# Shaping a minibinder against an Exophiala DUF2241 protein

The surface covered by this binder was a patch of beta strands and neighbouring loops on a DUF2241 domain-containing protein from Exophiala. It offered nonpolar isoleucine, proline, leucine and alanine side chains, along with backbone groups free to form hydrogen bonds and polar residues such as histidine, lysine and glutamine. All structures and outcomes here were predicted by computation, and none was measured in an experiment.

The target sequence: MTTTSNSIGETNLSKLLSSLRTTVAPSTYVWITIPNTAATTNIPIPLSSTIMTFHEPATPDHGPSTTLITTLETARTHKLAYQYESRMITCAVHSSLEAVGFLAVLTRVLADKGISCNPVSAYYHDHLFVPVEKVDDAVEVLKGLAGGEGEGEDGLGQ

The starting minibinder, 64 residues long: GEREKRIKEILKIPFAELGKHYPAYEPYLDGMTASNAVSIFRGVNREDYSAEFFALYEELKALQ

At the outset, the binder's Tyr22, in a loop, and Tyr25, in helix 2, lay against target Leu80 and Ala81. Binder Tyr28, Met32, Asn36 and Ile40 gathered around target Pro35. From helix 3, binder Ser35 hydrogen-bonded to target His62, and binder Gly43 paired its backbone with that of target Tyr82.

A script chose the replacements. Each mutant was built from the incumbent, the best design up to that point, and compared with it.

## P27S and V44F

The mutant combining P27S and V44F ranked worse, and the starting design stayed. Binder Pro27, in helix 2, had grazed target Thr37, Ala39 and Thr40, while binder Val44, in a loop, had brushed target Ala81. The mutant could not be placed reliably. Losing proline's rigidity or adding a bulky ring might each have disturbed the fit.

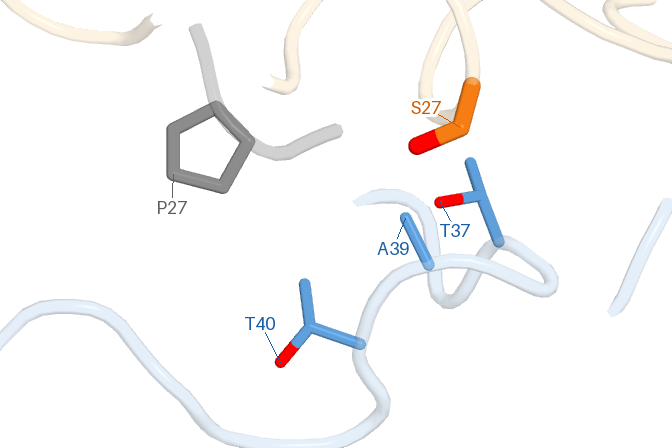
P27S laid onto the earlier design's pose, with the old side chain gray, the new one orange, and target Thr37, Ala39 and Thr40 blue. Only one of the repeated predictions is pictured each time, with dashes for its possible hydrogen bonds; the description keeps to bonds found in a majority of the models.

## H21N and Q64L

With H21N and Q64L, the design ranked better and became the incumbent. Binder position 21, in helix 1, only skimmed target Lys79 before and after, and position 64 had no lasting contact. Binder Ser35 actually lost its hydrogen bond to target His62, so the contacts did not explain the gain.

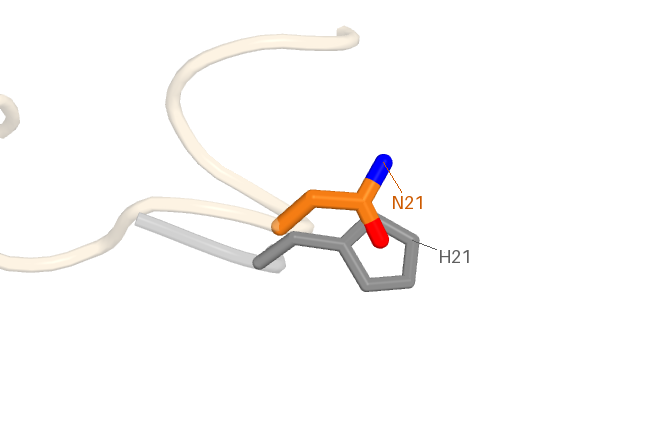
H21N, with no target residue near enough to be drawn.

## N21D, Y25L and P27K

Together, N21D, Y25L and P27K ranked far worse and were discarded. Binder Tyr25 had rested on target Leu80 and Ala81 and hydrogen-bonded to the latter's backbone, whereas binder Asn21 and Pro27 were peripheral. No dependable pose emerged. Leucine lacks both the ring and the hydroxyl of tyrosine, making Y25L a likely suspect, though the new charges could also have mattered.

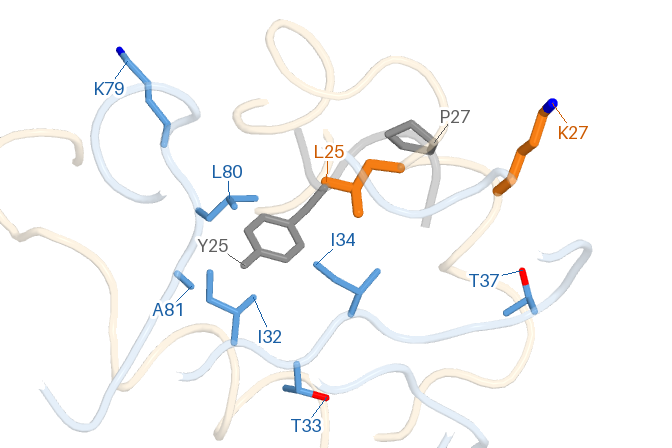
Y25L and P27K, shown with target residues including Ile34, Thr37, Leu80 and Ala81.

## M32V and Y49F

The loop replacements M32V and Y49F ranked better, and both were carried forward. Binder Val32 sat against target Pro35 as methionine had, and position 49 stayed off the interface. Elsewhere, binder Tyr25 reached target Pro35, and binder Tyr28 gained contact with target Ile43 and a hydrogen bond to target Asn42. Binder Ser35 and Asn36 lost some packing. The tyrosines may have settled more snugly, but neither replacement could be credited alone.

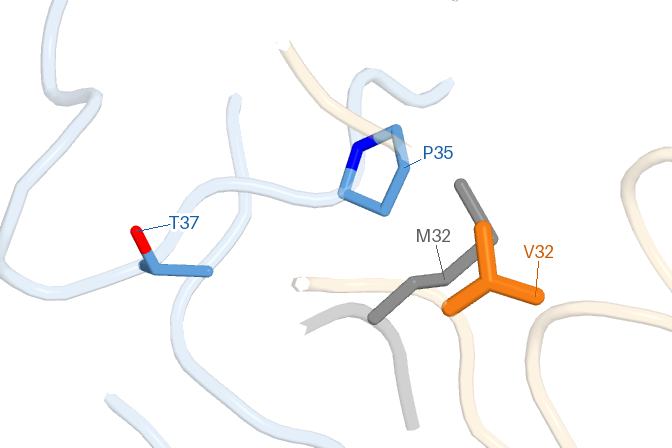
M32V beside target Pro35 and Thr37.

## Y22W

On its own, Y22W ranked far worse, leaving the incumbent in place. Binder Tyr22 had lain against target Lys79 and Leu80, and with tryptophan the binder found no convincing position. Being aromatic was evidently not enough, perhaps because the larger ring system did not fit.

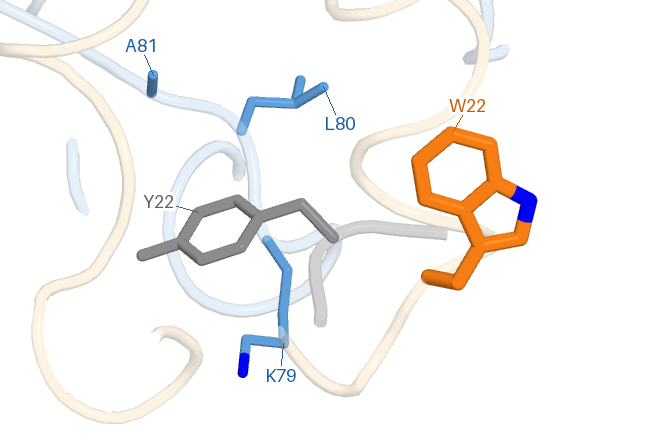
Y22W laid onto the earlier design's pose, with target Lys79, Leu80 and Ala81.

## N21H, D30G and T33I

The mutant carrying N21H, D30G and T33I ranked far worse and was dropped. Binder Ile33, in a loop, made a new contact with target Gly63. However, binder position 21 lost a backbone hydrogen bond to target Lys79, and position 30 no longer grazed target Thr37. Binder Tyr25 also slipped from target Pro35, and binder Tyr28 lost contacts with target Asn42. A flexible glycine may have loosened helix 2, which carried both tyrosines.

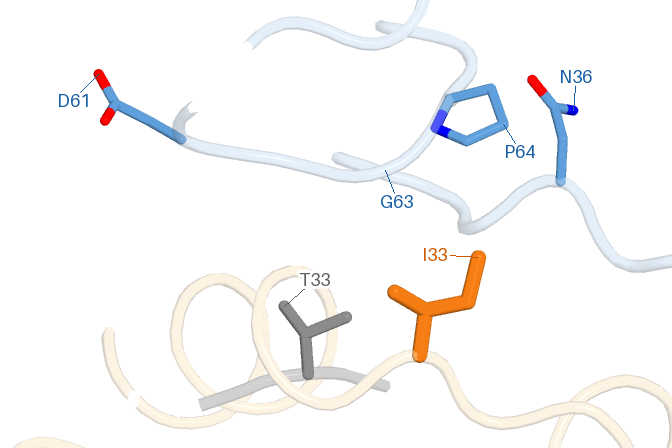
T33I with target Asn36, Asp61, Gly63 and Pro64.

## Y28F and G31L

Pairing Y28F with G31L gave a design that ranked far worse and was not kept. Binder Tyr28 had nestled among target Ile34, Pro35 and the loop from Thr40 to Pro44, hydrogen-bonding to target Asn42. Binder Gly31, also in helix 2, had lightly met target Pro35, Asn36 and Thr37. With no trustworthy pose, the missing hydroxyl and crowding by leucine both remained possible causes.

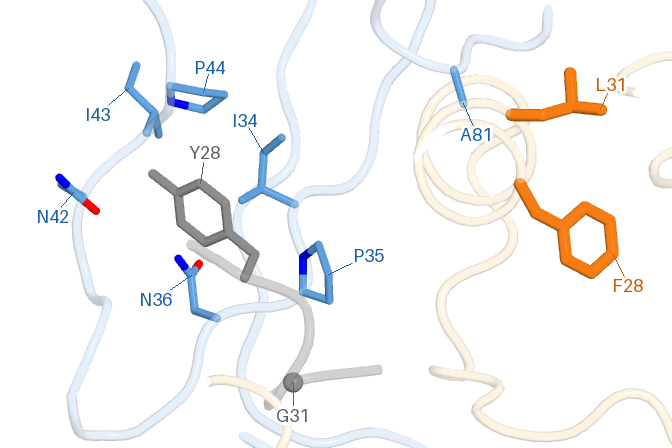
Y28F and G31L laid onto the earlier design's pose, with target residues including Pro35, Asn36, Asn42 and Pro44.

## V44I

V44I alone ranked far worse, so valine stayed. Binder Val44 had made only glancing contact with target Ala81, yet one extra carbon left the binder without a reliable placement. Phenylalanine here had also been part of a poorer mutant, suggesting that the position had little room to spare.

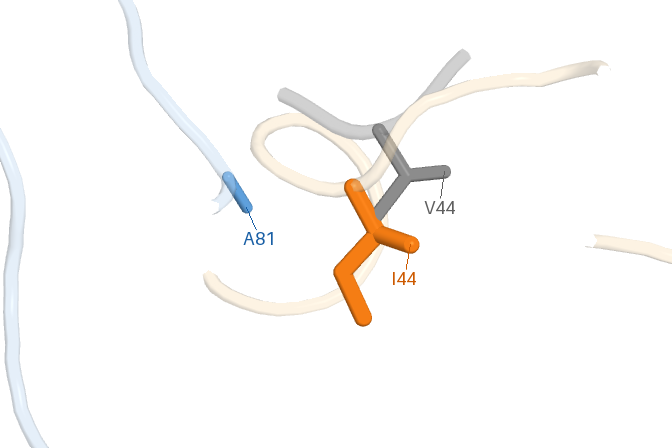
V44I laid onto the earlier design's pose, next to target Ala81.

## A24V, Y28F and N36Q

A24V, Y28F and N36Q ranked about level with the incumbent, which was retained. In helix 2, binder Val24 leaned on target Pro44 and Leu80, which alanine had only brushed. Binder Phe28 kept much of the tyrosine's packing without its hydrogen bonds to target Asn42, and binder Gln36 settled against target His62. The hydroxyl at position 28 thus seemed dispensable in this setting, although the other replacements may have offset a cost.

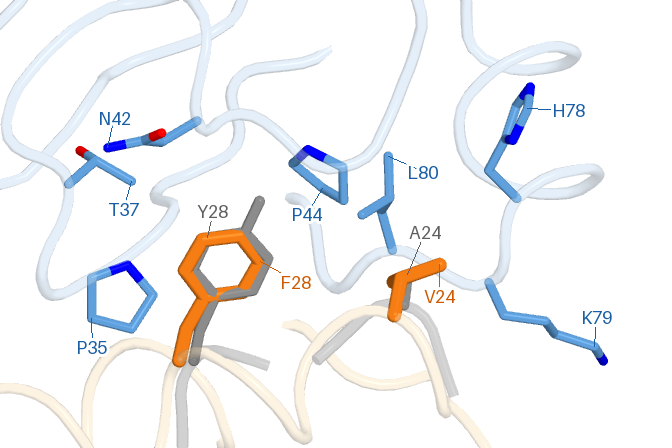
Y28F and A24V among target residues including Pro35, Asn42, Pro44 and Leu80.

## N36E

The single replacement N36E, in helix 3, ranked better and gave a new incumbent. The binder's asparagine had only skirted target Pro35 and His62. Glutamate lay against that histidine and hydrogen-bonded to the backbone of target Gly63, so a longer, acidic side chain plausibly suited this loop. The backbones of binder Tyr28 and Asp30 also gained hydrogen bonds to target Asn36, while binder Ser35 lost its bond to target Asp61.

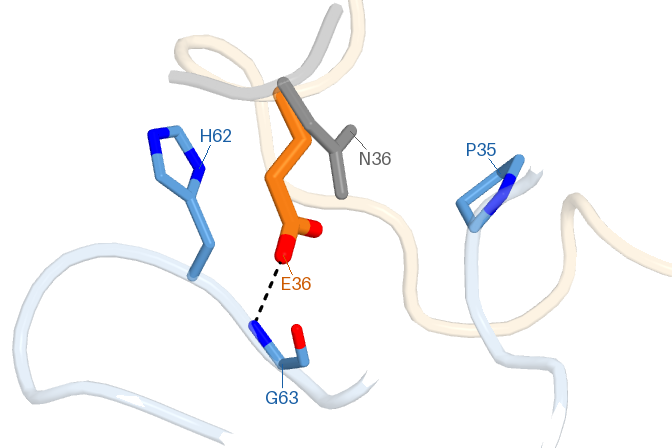
N36E with target Pro35, His62 and Gly63.

## Y28F and E36K

When Y28F came with E36K, the mutant ranked worse and was set aside. Binder Lys36 preserved glutamate's contacts with target His62 and Gly63, and binder Phe28 still covered target Ile34, Pro35 and Pro44. Such similar contacts explained little. The reversed charge, the lost hydroxyl or both may have been responsible.

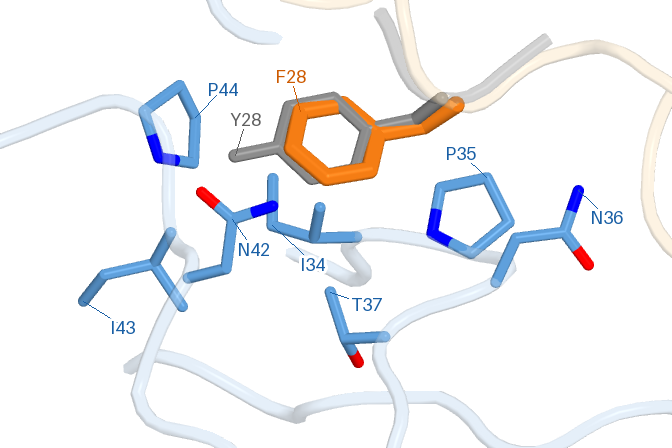
Y28F with target residues including Ile34, Pro35, Thr37, Asn42 and Pro44.

## F15L, D30S and V32M

This mutant, with F15L, D30S and V32M, ranked better and took over as incumbent. Binder position 15, in helix 1, remained off the interface, and binder Ser30 gave up aspartate's backbone hydrogen bond to target Asn36. The binder's restored Met32 met target Pro35 as valine had, while its Tyr28 gained a hydrogen bond to the backbone of target Asn42. Both directions of the swap at position 32 had now appeared in improved mutants, so neither side chain was clearly superior.

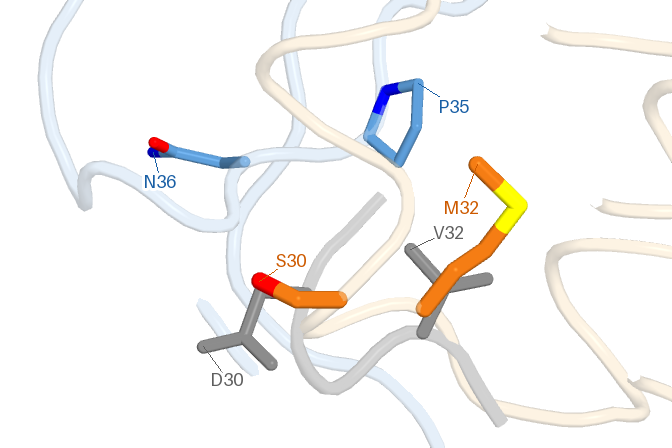
V32M and D30S near target Pro35 and Asn36.

## K5R, T33S and E36N

The ranking was essentially unchanged by K5R, T33S and E36N, and the incumbent held. Binder Asn36 kept the hydrogen bond to target Gly63 but shifted its packing from target His62 to Pro35 and Gly63. Binder Ser33 grazed that glycine, and binder Arg5 made no steady contact. A salt bridge between binder Asp48 and target Lys79 disappeared as binder Ser35 regained its bond to target Asp61, so gains and losses may have cancelled.

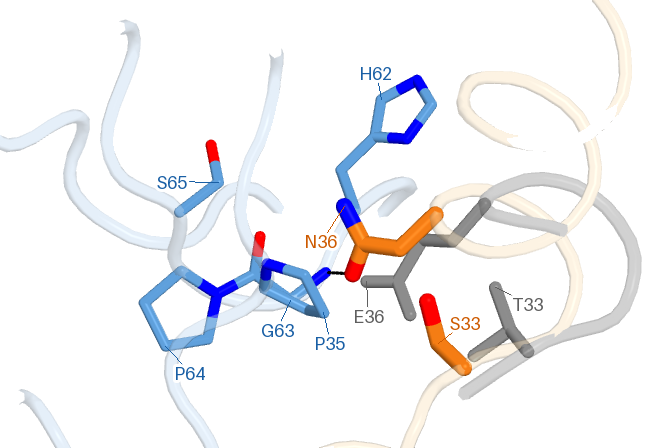
E36N and T33S with target Pro35, His62, Gly63, Pro64 and Ser65.

## I13K, G43N and V44S

Introducing I13K, G43N and V44S made the design rank worse, and none was adopted. Binder Asn43 retained the backbone pairing with target Tyr82 and added packing along target Ala81 to Gln83. Binder Ser44 brushed target Ala81 like valine, and position 13 stayed off the interface. The contacts did not account for the decline, but making nonpolar residues polar, or removing the glycine, might have strained the binder's own fold.

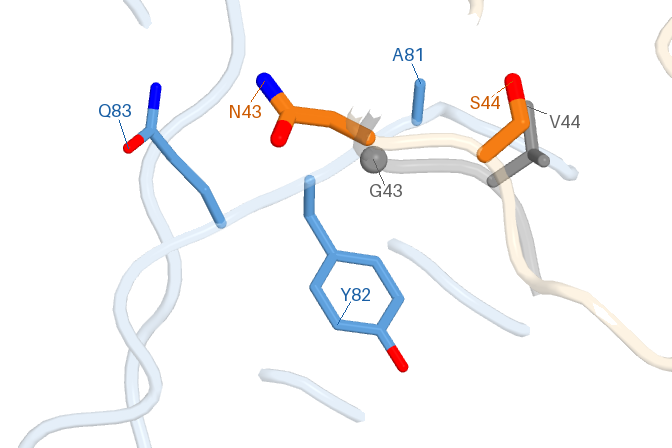
G43N and V44S alongside target Ala81, Tyr82 and Gln83.

## M32G

With M32G as its only replacement, the mutant ranked far worse and was rejected. Binder Met32 had covered target Pro35, whereas glycine held no steady contact. Since valine had also reached this proline, the position appeared to need a nonpolar side chain, though glycine may also have made the loop too mobile.

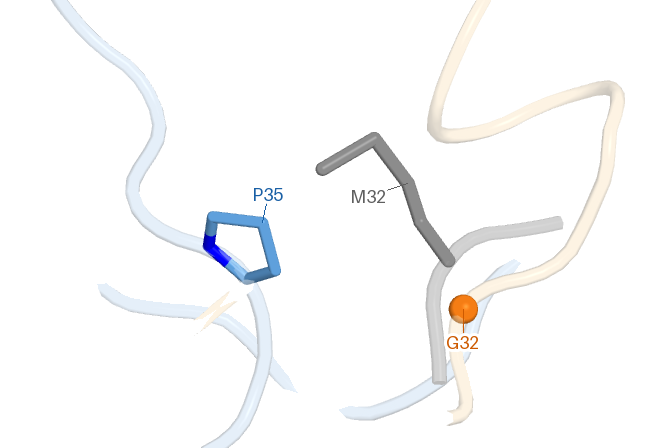
M32G beside target Pro35.

## Y22T and E36D

Y22T and E36D together ranked far worse, and the incumbent remained. Binder Thr22 still met target Lys79 but no longer reached target Leu80, and the salt bridge from binder Asp48 was lost. Binder Asp36 hydrogen-bonded to target His62 and the Gly63 backbone, but lacked glutamate's packing against the histidine. The missing tyrosine ring seemed the likelier cause, although the replacements were not tested separately.

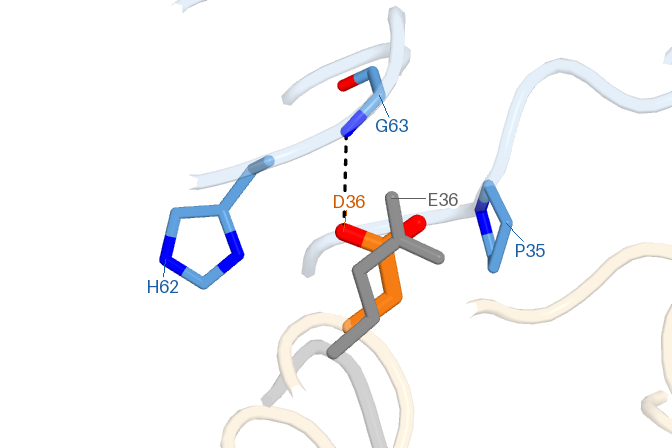
E36D with target Pro35, His62 and Gly63.

## The design with F15L, H21N, D30S, N36E, Y49F and Q64L

The best design overall was the incumbent established by F15L, D30S and V32M, which had returned position 32 to its original methionine. It ranked far better than the start, and its interface was predicted with confidence.

Its sequence: GEREKRIKEILKIPLAELGKNYPAYEPYLSGMTASEAVSIFRGVNREDFSAEFFALYEELKALL

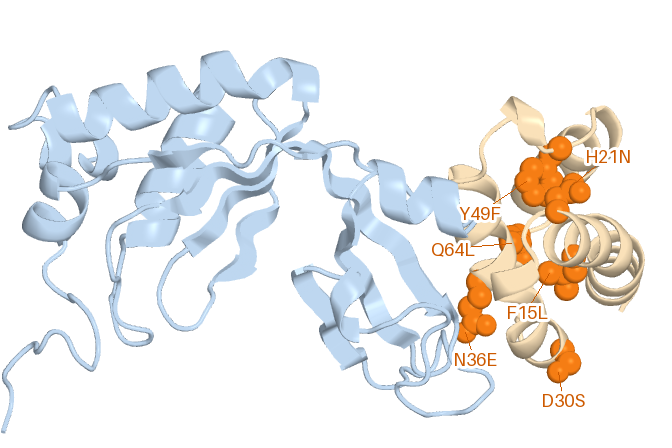
The whole final complex, with the target pale blue, the binder pale orange and the side chains that differ from the start as orange spheres.

## What this target wanted from a binder

The predictions favored aromatic cover for the target's nonpolar patch, combined with hydrogen bonds to its exposed backbone. Binder Tyr22 lay on target Lys79 and Leu80, and binder Tyr25 covered target Leu80 and Ala81 while bonding to the alanine's backbone. Binder Tyr28 spanned target Ile34, Pro35, Thr37 and Pro44 and bonded to the backbone of target Asn42. Phenylalanine could fill that site, but never featured in an improvement. Target Pro35 was best served by nonpolar partners: methionine or valine at binder position 32, alongside binder Ile40.

Among the polar contacts, the predictions leaned toward glutamate at binder position 36, facing target His62 and Gly63, although asparagine kept pace in one combination. Binder Arg42 hydrogen-bonded to target Gln83, binder Gly43 paired with the backbone of target Tyr82, and binder Asp48 formed a salt bridge with target Lys79.

The clearest things to avoid in the binder, each shown by a lone replacement, were tryptophan at 22, glycine at 32 and isoleucine at 44. Combined replacements also argued, less directly, against shrinking the tyrosines at 22 and 25 or putting glycine at 30 or leucine at 31.